LexA from Peptostreptococcaceae is a transcriptional repressor, from the family known for controlling the bacterial response to DNA damage. The site considered here was a patch of β-strands and neighbouring loops, and the binder was a nanobody.

Target sequence: VLDSNKYELGYGVQPEILQIPLVGQVTAGIPILSEHNIEKYIALPANLVKGSDSFALRIKGDSMVNAGILNNDFVIVDKKYQAINNEIVVAIVHNEYATVKRFKKSDDCIILKPENDYMDSIVLNSKDVSIVGIVTGVFRVL

Starting nanobody: DVQLQASGGGSVQAGGSLRLSCVASQNIRSFEAFGWYRQVPGSQRERVALIDEAGAYYAGSVEGRFTISRDNAKNSIYLQMNNLKPEDSAVYYCRAYDSSGYWGQGTQVTVSS

The two are predicted to dock like this:
């Protein structure tokens, strides 16, 4: 008869679980983590998530397919206002629309590079780009 | 240069539906985002819908009734407008974005009570 109050080594060890907001939109002038923008929360092990301000976003489109990010995938985004070269960012352009691209800063310009054979990089003045966060993970529900 | 042709406007009674179309002269995959705007004479142009890589967004006055979509195969952007109200009467414009913004010709929507 097994003792229900005892566990074998490893059975009682669980990683810390964080509740990560899944956001509905990325819009200039609207806080990402506002109550109306959060669709639901997703439970993730803490080791997959950076910081308490991380959020999940459903991707629309195919601009990052060569980086393994497909239409309707979810990305985990570490909320940041700055990026380093070759990071994948979520950015707002001209305070008008959101995009997900590989980031490069060169001189006074920001280059937003798609990972798609059919799309060209976009070269923008740094003042026209607002970094929302850094993509740190991707997951896909089949 | 970039040409946008909006169509599908017309007259409809309140509660009815219309579908606006916007066809681009260039491949729409080259644009980052698309929007639909409307304008009543004497008022500012109002954005009613936007579609970008992070999702689709709507003005509060049309949420739940309007749906923006893009169809890369048909090189077209659509605005499905359901349960139309007289206050939806306006000239509707589509807009495409890359490094700048481009406007289409307007199409009149008239909703009678």
């Amino acid at each position: 008869v097994l003792d229900s109050n005892k566990y074998e080594l490893g059975y009682g060890v669980q990683p810390e679980i964080l509740q990560i907001p899944l956001v509905g939109q990325v819009t200039a002038g609207i806080p990402i983590l506002s109550e109306h923008n959060i669709e639901k929360y997703i439970a993730l092990p803490a080791n997959l998530v950076k910081g308490s301000d991380s959020f999940a976003l459903r991707i629309k489109g195919d601009s990052m397919v060569n980086a393994g990010i497909l239409n309707n995938d979810f990305v985990i985004v570490d909320k940041k206002y700055q990026a380093i070269n070759n990071e994948i960012v979520v950015a707002i352009v001209h305070n008008e629309y959101a995009t997900v691209k590989r980031f490069k800063k060169s001189d006074d310009c920001i280059i937003l590079k798609p990972e798609n054979d059919y799309m060209d990089s976009i070269v923008l003045n740094s003042k026209d780009v607002s970094i929302v966060g850094i993509v740190t993970g991707v997951f896909r529900v089949l | 240069d970039v040409q946008l042709q909006a169509s599908g406007g017309g007259s409809v009674q309140a509660g009815g539906s219309l579908r606006l179309s916007c066809v681009a002269s260039q491949n729409i995959r080259s644009f980052e985002a698309f929007g639909w705007y409307r304008q009543v004479p004497g008022s500012q142009r109002e954005r009613v819908a936007l579609i970008d890589e992070a999702g689709a967004y709507y003005a509060g006055s049309v949420e739940g009734r309007f749906t923006i979509s893009r169809d890369n195969a048909k090189n077209s952007i659509y605005l499905q407008m359901n349960n139309l109200k007289p206050e939806d009467s306006a000239v509707y414009y589509c807009r495409a974005y890359d490094s700048s913004g481009y406007w289409g010709q307007g199409t009149q929507v008239t909703v009678s009570s």

All structures here were computed, and every effect on binding was judged from a prediction model's rating of the interface, with nothing measured. Numbering runs sequentially along each chain rather than by an antibody scheme. Mutations always refer to the nanobody, and each round began from the current lead, initially the starting design.

Round 1 combined Asp52→Gly and Tyr57→Phe in CDR2. Asp52 had hydrogen-bonded to the backbone of target Ala98, and Tyr57 to that of target Val26. The variant ranked far lower, and no reliable binding arrangement emerged. Both mutations removed polar groups, so either lost bond could have mattered.

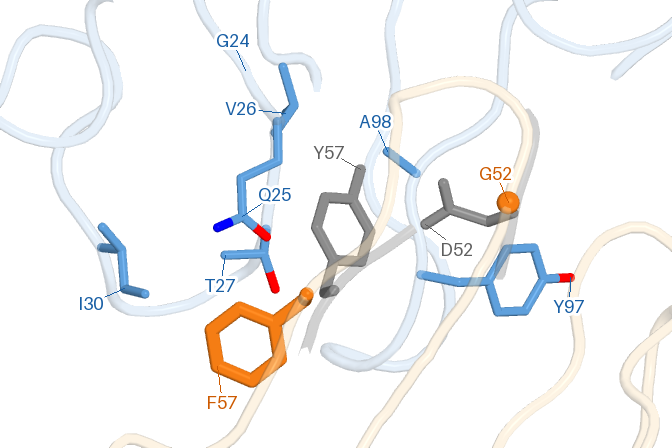
Asp52→Gly and Tyr57→Phe near target Val26 and Ala98, with old side chains gray, new ones orange and target residues blue. Here and below, any dashes link polar atoms that lie close in one sampled model; only those that persist from model to model count as bonds in the text.

Round 2 tried Tyr97→Met and Asp98→Glu in CDR3. The nanobody's Tyr97 had rested against target Glu96 and the target's own Tyr97, with which Asp98 made a backbone hydrogen bond. Predicted affinity fell sharply. The complex could not be modelled with confidence, perhaps because flexible methionine was a poor substitute for a flat ring.

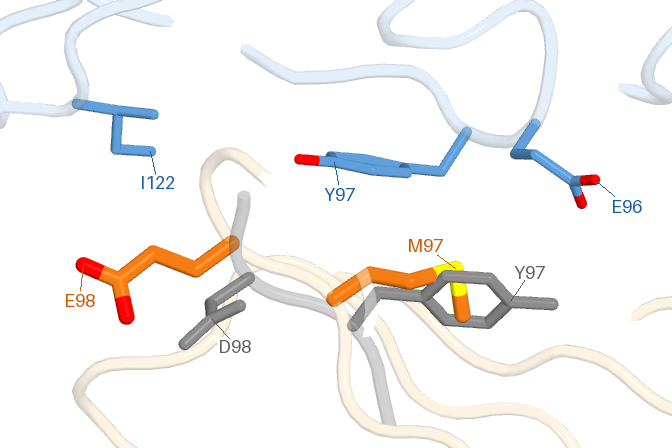
Tyr97→Met and Asp98→Glu beside target Glu96, Tyr97 and Ile122.

Round 3 paired Glu32→Tyr in CDR1 with Tyr57→Leu. Glu32 had formed a salt bridge with target Lys101, hydrogen-bonded to Thr99 and touched the target's Tyr97 and Ile122; Tyr57 had lain against target Gln25 and Val26. The variant ranked about level, and the current lead stayed. Tyr32 packed against target Tyr97, Lys101, Met119 and Ile122 and bonded to the Asp120 backbone, while Leu57 touched only target Gln25. Gains and losses may have cancelled.

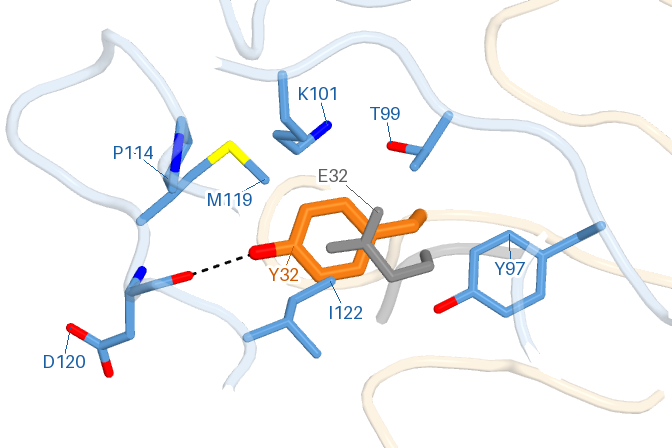
Glu32→Tyr among target Tyr97, Lys101, Met119 and Asp120.

Round 4 introduced Glu32→Asp and Glu53→Asn. Both glutamates had paired with target Lys101, and Glu53, in CDR2, also hydrogen-bonded to target Ser63, Thr99 and the backbones of Lys60 and Val100. The pair was expected to hurt greatly. No dependable pose was found, possibly because neutral asparagine could not replace an acid in that polar network.

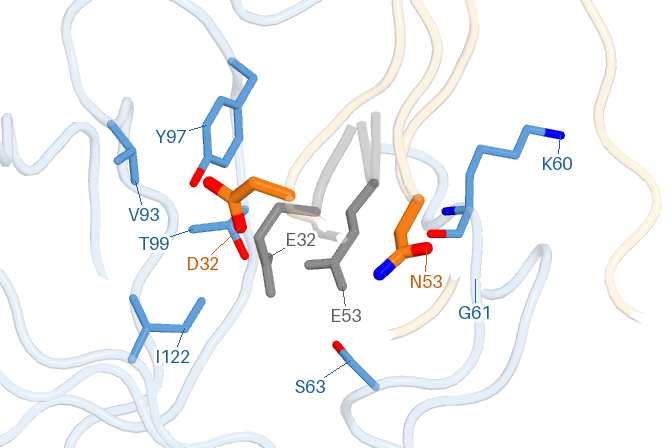
Glu32→Asp and Glu53→Asn, overlaid on the earlier pose near target Lys60, Ser63 and Thr99.

In round 5, Glu32→Val and Asp52→Val replaced the acids that had engaged target Lys101 and Ala98, respectively. This design was far inferior by the score, and its placement was uncertain. Valine's side chain forms neither salt bridges nor hydrogen bonds, a plausible cost at either position.

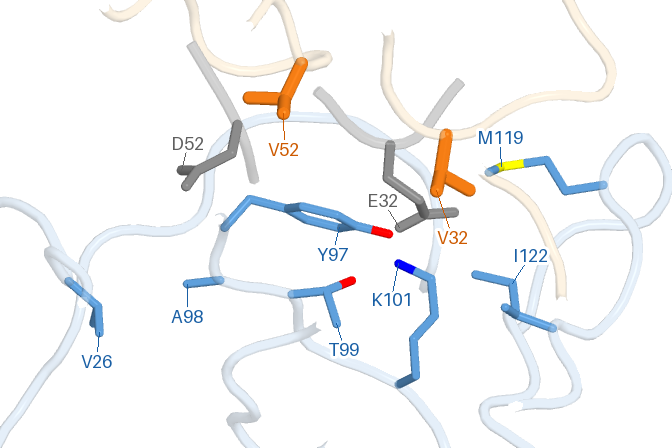
Glu32→Val and Asp52→Val near target Tyr97, Ala98 and Lys101.

Round 6 made Glu53→Tyr, within the network around target Ser63 and Lys101, and Tyr57→Ile, beside target Gln25 and Val26. It ranked much lower and yielded no trustworthy complex. Since round 3 had tolerated an aliphatic residue at 57, suspicion fell more on the bulky, uncharged ring at 53.

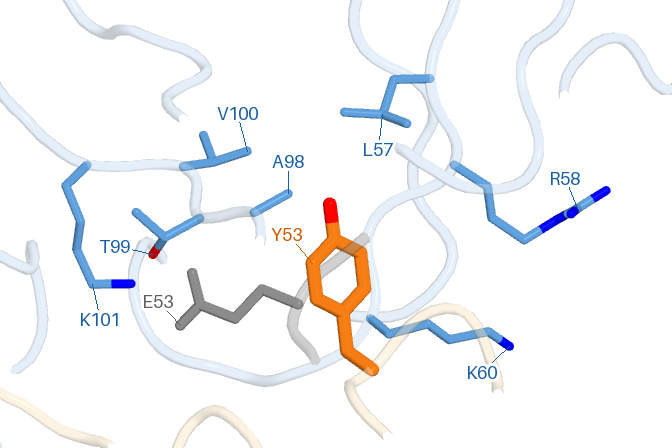
Glu53→Tyr near target Lys60, Thr99 and Lys101.

Round 7 tested Glu53→Asp and Asp98→Ser, at the residues bonded to the target's Lys101 network and to its Tyr97. Predicted affinity rose, and the variant became the current lead. Asp53 kept the glutamate's bonds and added packing against target Val100, while Ser98 preserved the backbone hydrogen bond. A shorter acid may have held the same network with less flexibility, though removing a charge at 98 could also have helped.

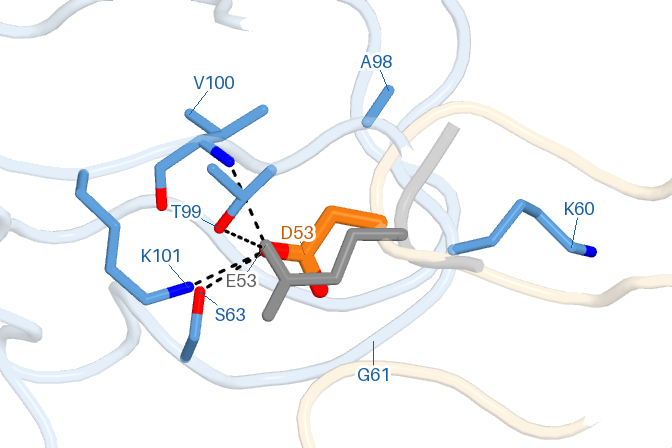
Glu53→Asp among target Ser63, Thr99, Val100 and Lys101.

Round 8 brought Gly55→Asp in CDR2 and Arg95→Lys in CDR3. Gly55 had grazed target Lys60, and Arg95 had formed a salt bridge with target Glu96. The result ranked far below the current lead, without a credible pose. Glycine's backbone freedom or arginine's reach may have been needed.

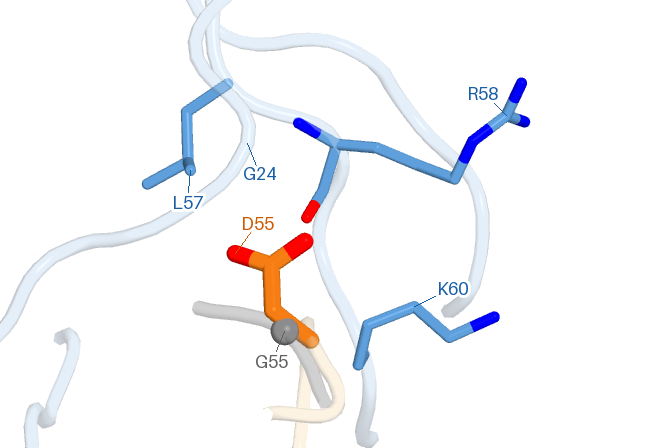
Gly55→Asp, overlaid on the earlier pose near target Arg58 and Lys60.

Round 9 applied Glu32→Asp and Asp53→Asn to the partners of target Lys101. Predicted affinity fell steeply, and the nanobody could not be placed reliably. Asparagine is nearly the same shape as aspartate, so this again suggested a need for charge at 53, although position 32 had changed too.

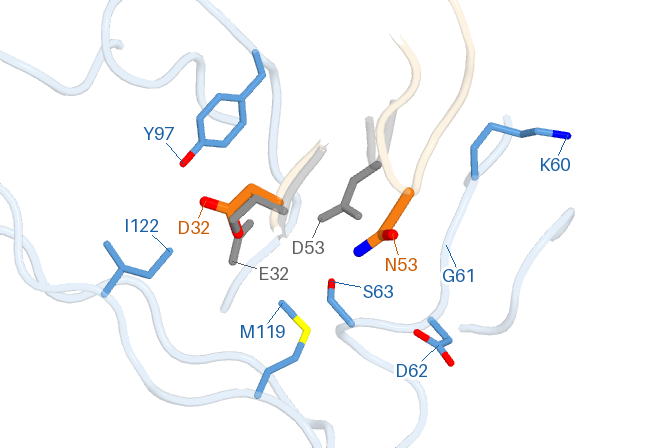
Glu32→Asp and Asp53→Asn, overlaid on the earlier pose near target Lys60, Ser63 and Tyr97.

Round 10 combined Arg29→Asp in CDR1 with Tyr97→Lys. Arg29 had paired with target Asp62 and touched Tyr118, while the nanobody's Tyr97 had covered target Glu96 and Tyr97. The mutations were expected to hurt. The nanobody adopted a different pose, in which Asp29 had no lasting contact and Lys97 touched target Glu35. Charge repulsion from Asp62 or loss of the ring may have disfavored the original arrangement.

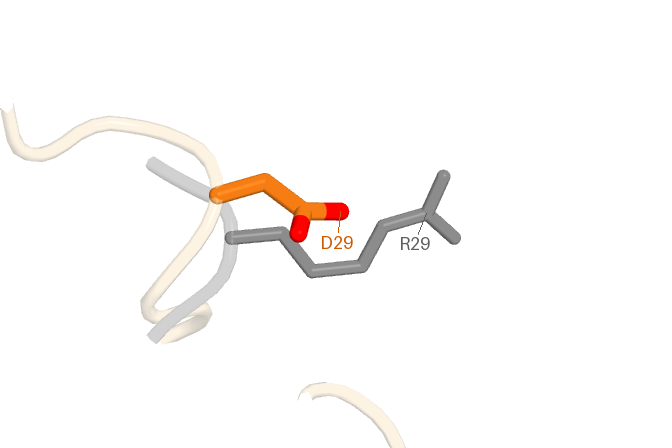
Arg29→Asp, with the earlier nanobody superimposed on the new pose.

Round 11 tried Glu32→Leu and Ser98→Ile, whose predecessors had bonded to target Thr99 and Lys101 and to target Tyr97, respectively. The variant was much inferior by the score. With no convincing structure to inspect, the lost salt bridge and the added bulk at 98 both remained possible causes.

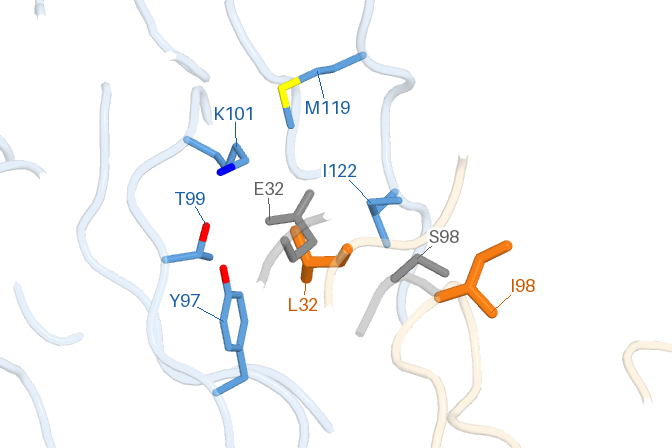
Glu32→Leu and Ser98→Ile near target Tyr97, Lys101 and Ile122.

Round 12 made Ala54→Leu in CDR2 and Gly101→Ser in CDR3. Ala54 had touched target Val26 and Leu57, whereas Gly101 had no consistent partner. The design ranked higher, and both mutations were carried forward. Leu54 additionally reached target Ala98 and Val100, and Ser101 stayed out of steady contact. Elsewhere, nanobody Ser99 gained a backbone hydrogen bond with target His94, while some contacts lapsed, including the bond from Tyr57 to target Val26. Better filling of a hydrophobic pocket by leucine was the likeliest explanation, though it was not tested alone.

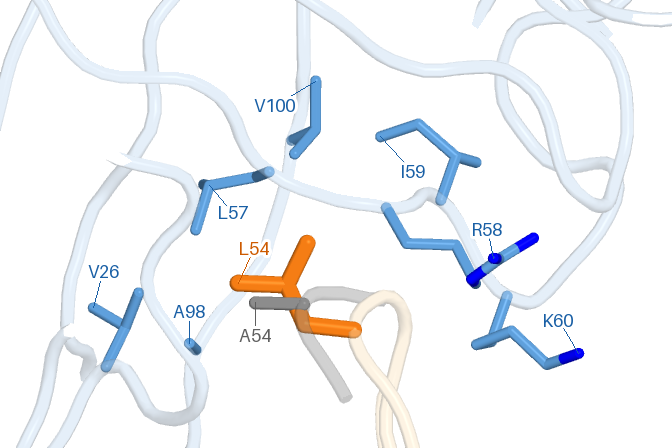
Ala54→Leu among target Val26, Leu57, Ala98 and Val100.

Round 13 introduced Asp52→Tyr and Gly55→Tyr, where the old residues had bonded to target Ala98 and brushed target Lys60. Predicted affinity fell a long way. Tyr52 hydrogen-bonded to the target backbone at Val26, and Tyr55 at Arg58 and Lys60, but nanobody Asp53 lost its bonds to target Lys60 and Thr99. The large rings apparently made their contacts at the expense of a more valuable neighbour.

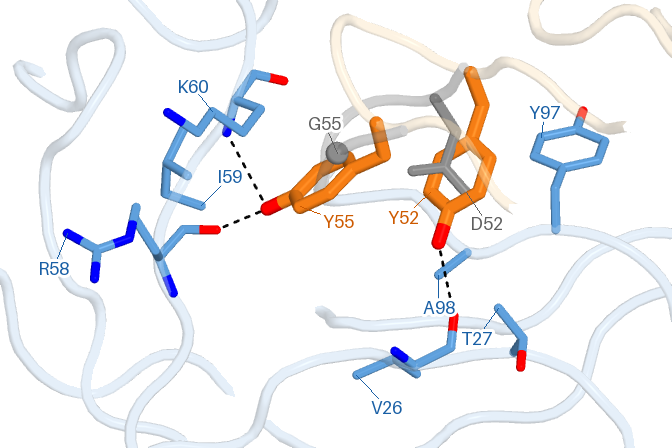
Asp52→Tyr and Gly55→Tyr near target Val26, Arg58, Lys60 and Ala98.

Round 14 paired Leu54→Tyr, in the pocket lined by target Leu57 and Val100, with Ser98→Leu, at the backbone bond to target Tyr97. It ranked far lower, and its binding geometry was unresolved. Burying a hydroxyl may have been costly, as may a larger hydrophobic residue at 98.

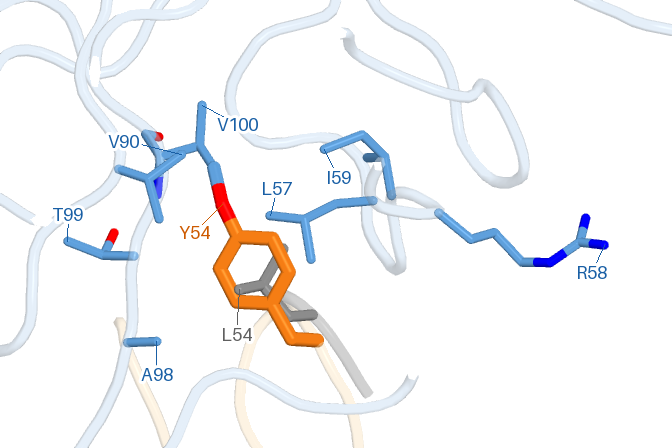
Leu54→Tyr near target Leu57, Ile59, Val90 and Val100.

In round 15, Leu54→Tyr came with Asp52→His, altering the same pocket residue and the partner of the target's Ala98 backbone. This combination was expected to hurt badly. Tyr54 packed among target Leu57, Ile59 and Val100, but His52 lacked the Ala98 hydrogen bond and nanobody Asp53 lost hold of target Thr99. As in round 13, the loop's polar contacts seemed to have been disturbed.

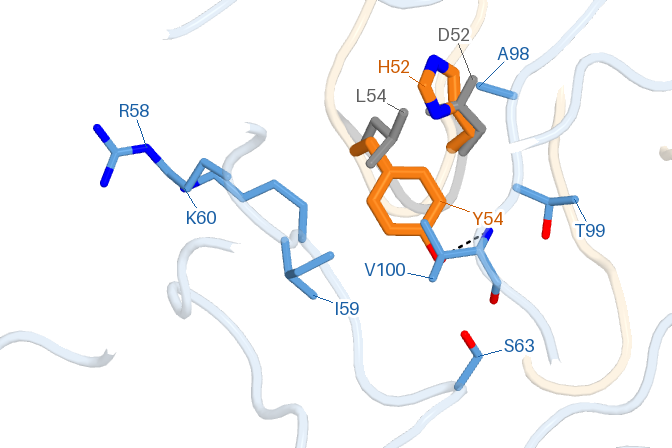
Leu54→Tyr and Asp52→His near target Ile59, Ala98, Thr99 and Val100.

Round 16 tested Glu32→Leu and Leu54→Glu, replacing an acid paired with target Lys101 and a leucine nestled against target Val26 and Leu57. The variant was far inferior by the score and gave no dependable pose. A lost salt bridge and a charge in a nonpolar pocket were both plausible penalties.

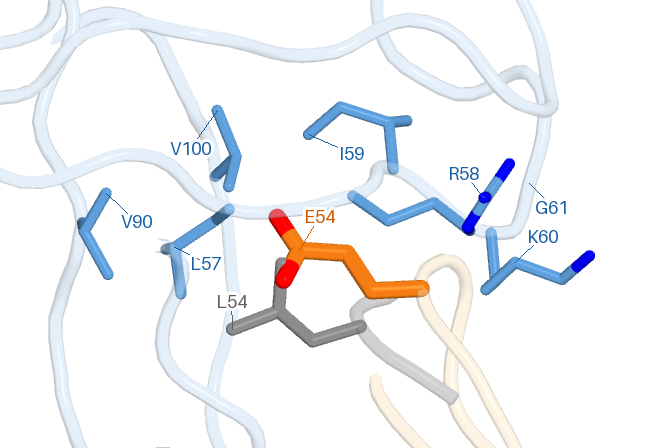
Leu54→Glu, overlaid on the earlier pose near target Leu57, Ile59 and Val100.

Round 17 changed the same Lys101 partner and pocket residue through Glu32→Asp and Leu54→Phe. Predicted affinity rose, making this the current lead. Phe54 kept leucine's contacts and extended to target Ile59, Val90 and Thr99. Asp32 lost the hydrogen bond to target Thr99 but retained the salt bridge, and nanobody Arg29 and Asp53 regained contact with target Tyr118 and Val100, respectively. The ring probably filled the pocket more completely without tyrosine's hydroxyl, though neither mutation was isolated. Tolerance of Asp32 here also pointed to Asn53 as the likelier problem in rounds 4 and 9.

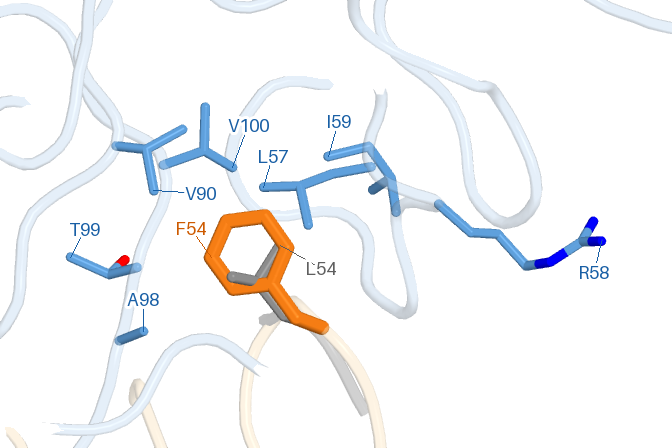
Leu54→Phe among target Leu57, Ile59, Val90 and Val100.

Round 18 made Phe54→Asn and Ser99→Ala. Phe54 had occupied the hydrophobic pocket, while Ser99 in CDR3 had only skimmed target His94 and Ser121 through Val123. The design ranked far lower and was not kept. Asn54 bonded to the target backbone at Val26 and Arg58 but packed only against Leu57, and Ala99 made a backbone hydrogen bond with target His94. The new bonds apparently could not make up for a largely vacated pocket.

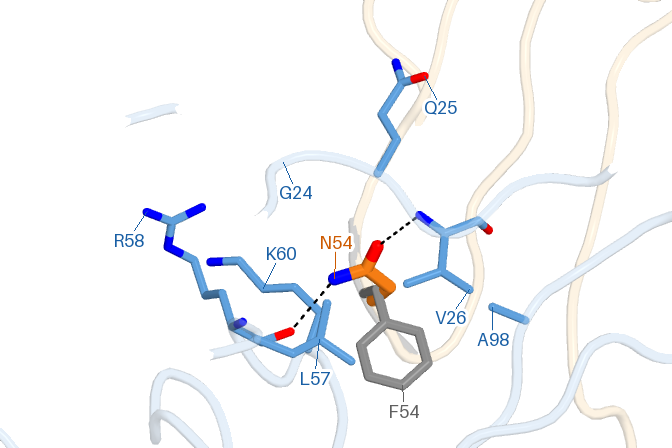
Phe54→Asn near target Val26, Leu57 and Arg58.

The best design overall came from round 17, carrying Glu32→Asp, Glu53→Asp, Ala54→Phe, Asp98→Ser and Gly101→Ser. It ranked far higher than the starting nanobody, and its interface was predicted with confidence.

Final nanobody: DVQLQASGGGSVQAGGSLRLSCVASQNIRSFDAFGWYRQVPGSQRERVALIDDFGAYYAGSVEGRFTISRDNAKNSIYLQMNNLKPEDSAVYYCRAYSSSSYWGQGTQVTVSS

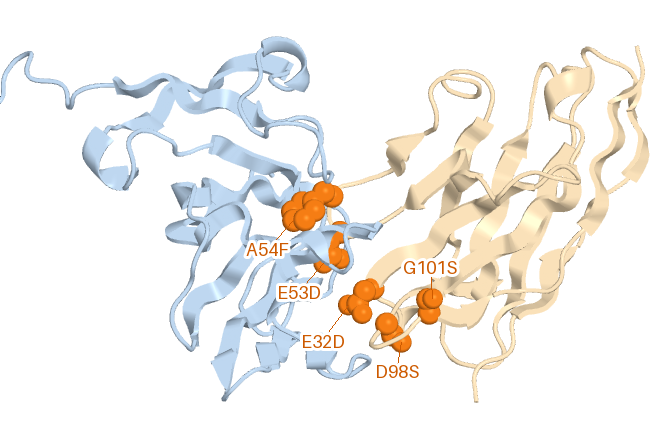
The final complex, with LexA pale blue, the nanobody pale orange and side chains that differ from the start as orange spheres.

Against this target, the predictions favored a hydrophobic anchor directly beside an acidic one in CDR2. Nanobody position 54 did best with phenylalanine, reaching among target Val26, Leu57, Ile59, Val90 and Val100. Position 53 did best with aspartate, bonded to target Ser63, Thr99 and Lys101. An acid at 32 also engaged Lys101, although tyrosine was tolerated there in one pairing. Around this core, the favored design kept Asp52 on the target's Ala98 backbone, glycine at 55, a small serine at 98 and an aromatic Tyr97. That tyrosine joined Arg95 and the framework residues Tyr37 and Arg47 in surrounding target Glu96.

The predictions disfavored designs with a polar or charged group at 54, a neutral residue at 53, a replacement for Asp52, or branched hydrophobic side chains at 32 or 98. Because mutations came in pairs, these preferences were inferences from recurring patterns. Broadly, predicted affinity was highest when the pocket was filled and the neighbouring polar network stayed intact.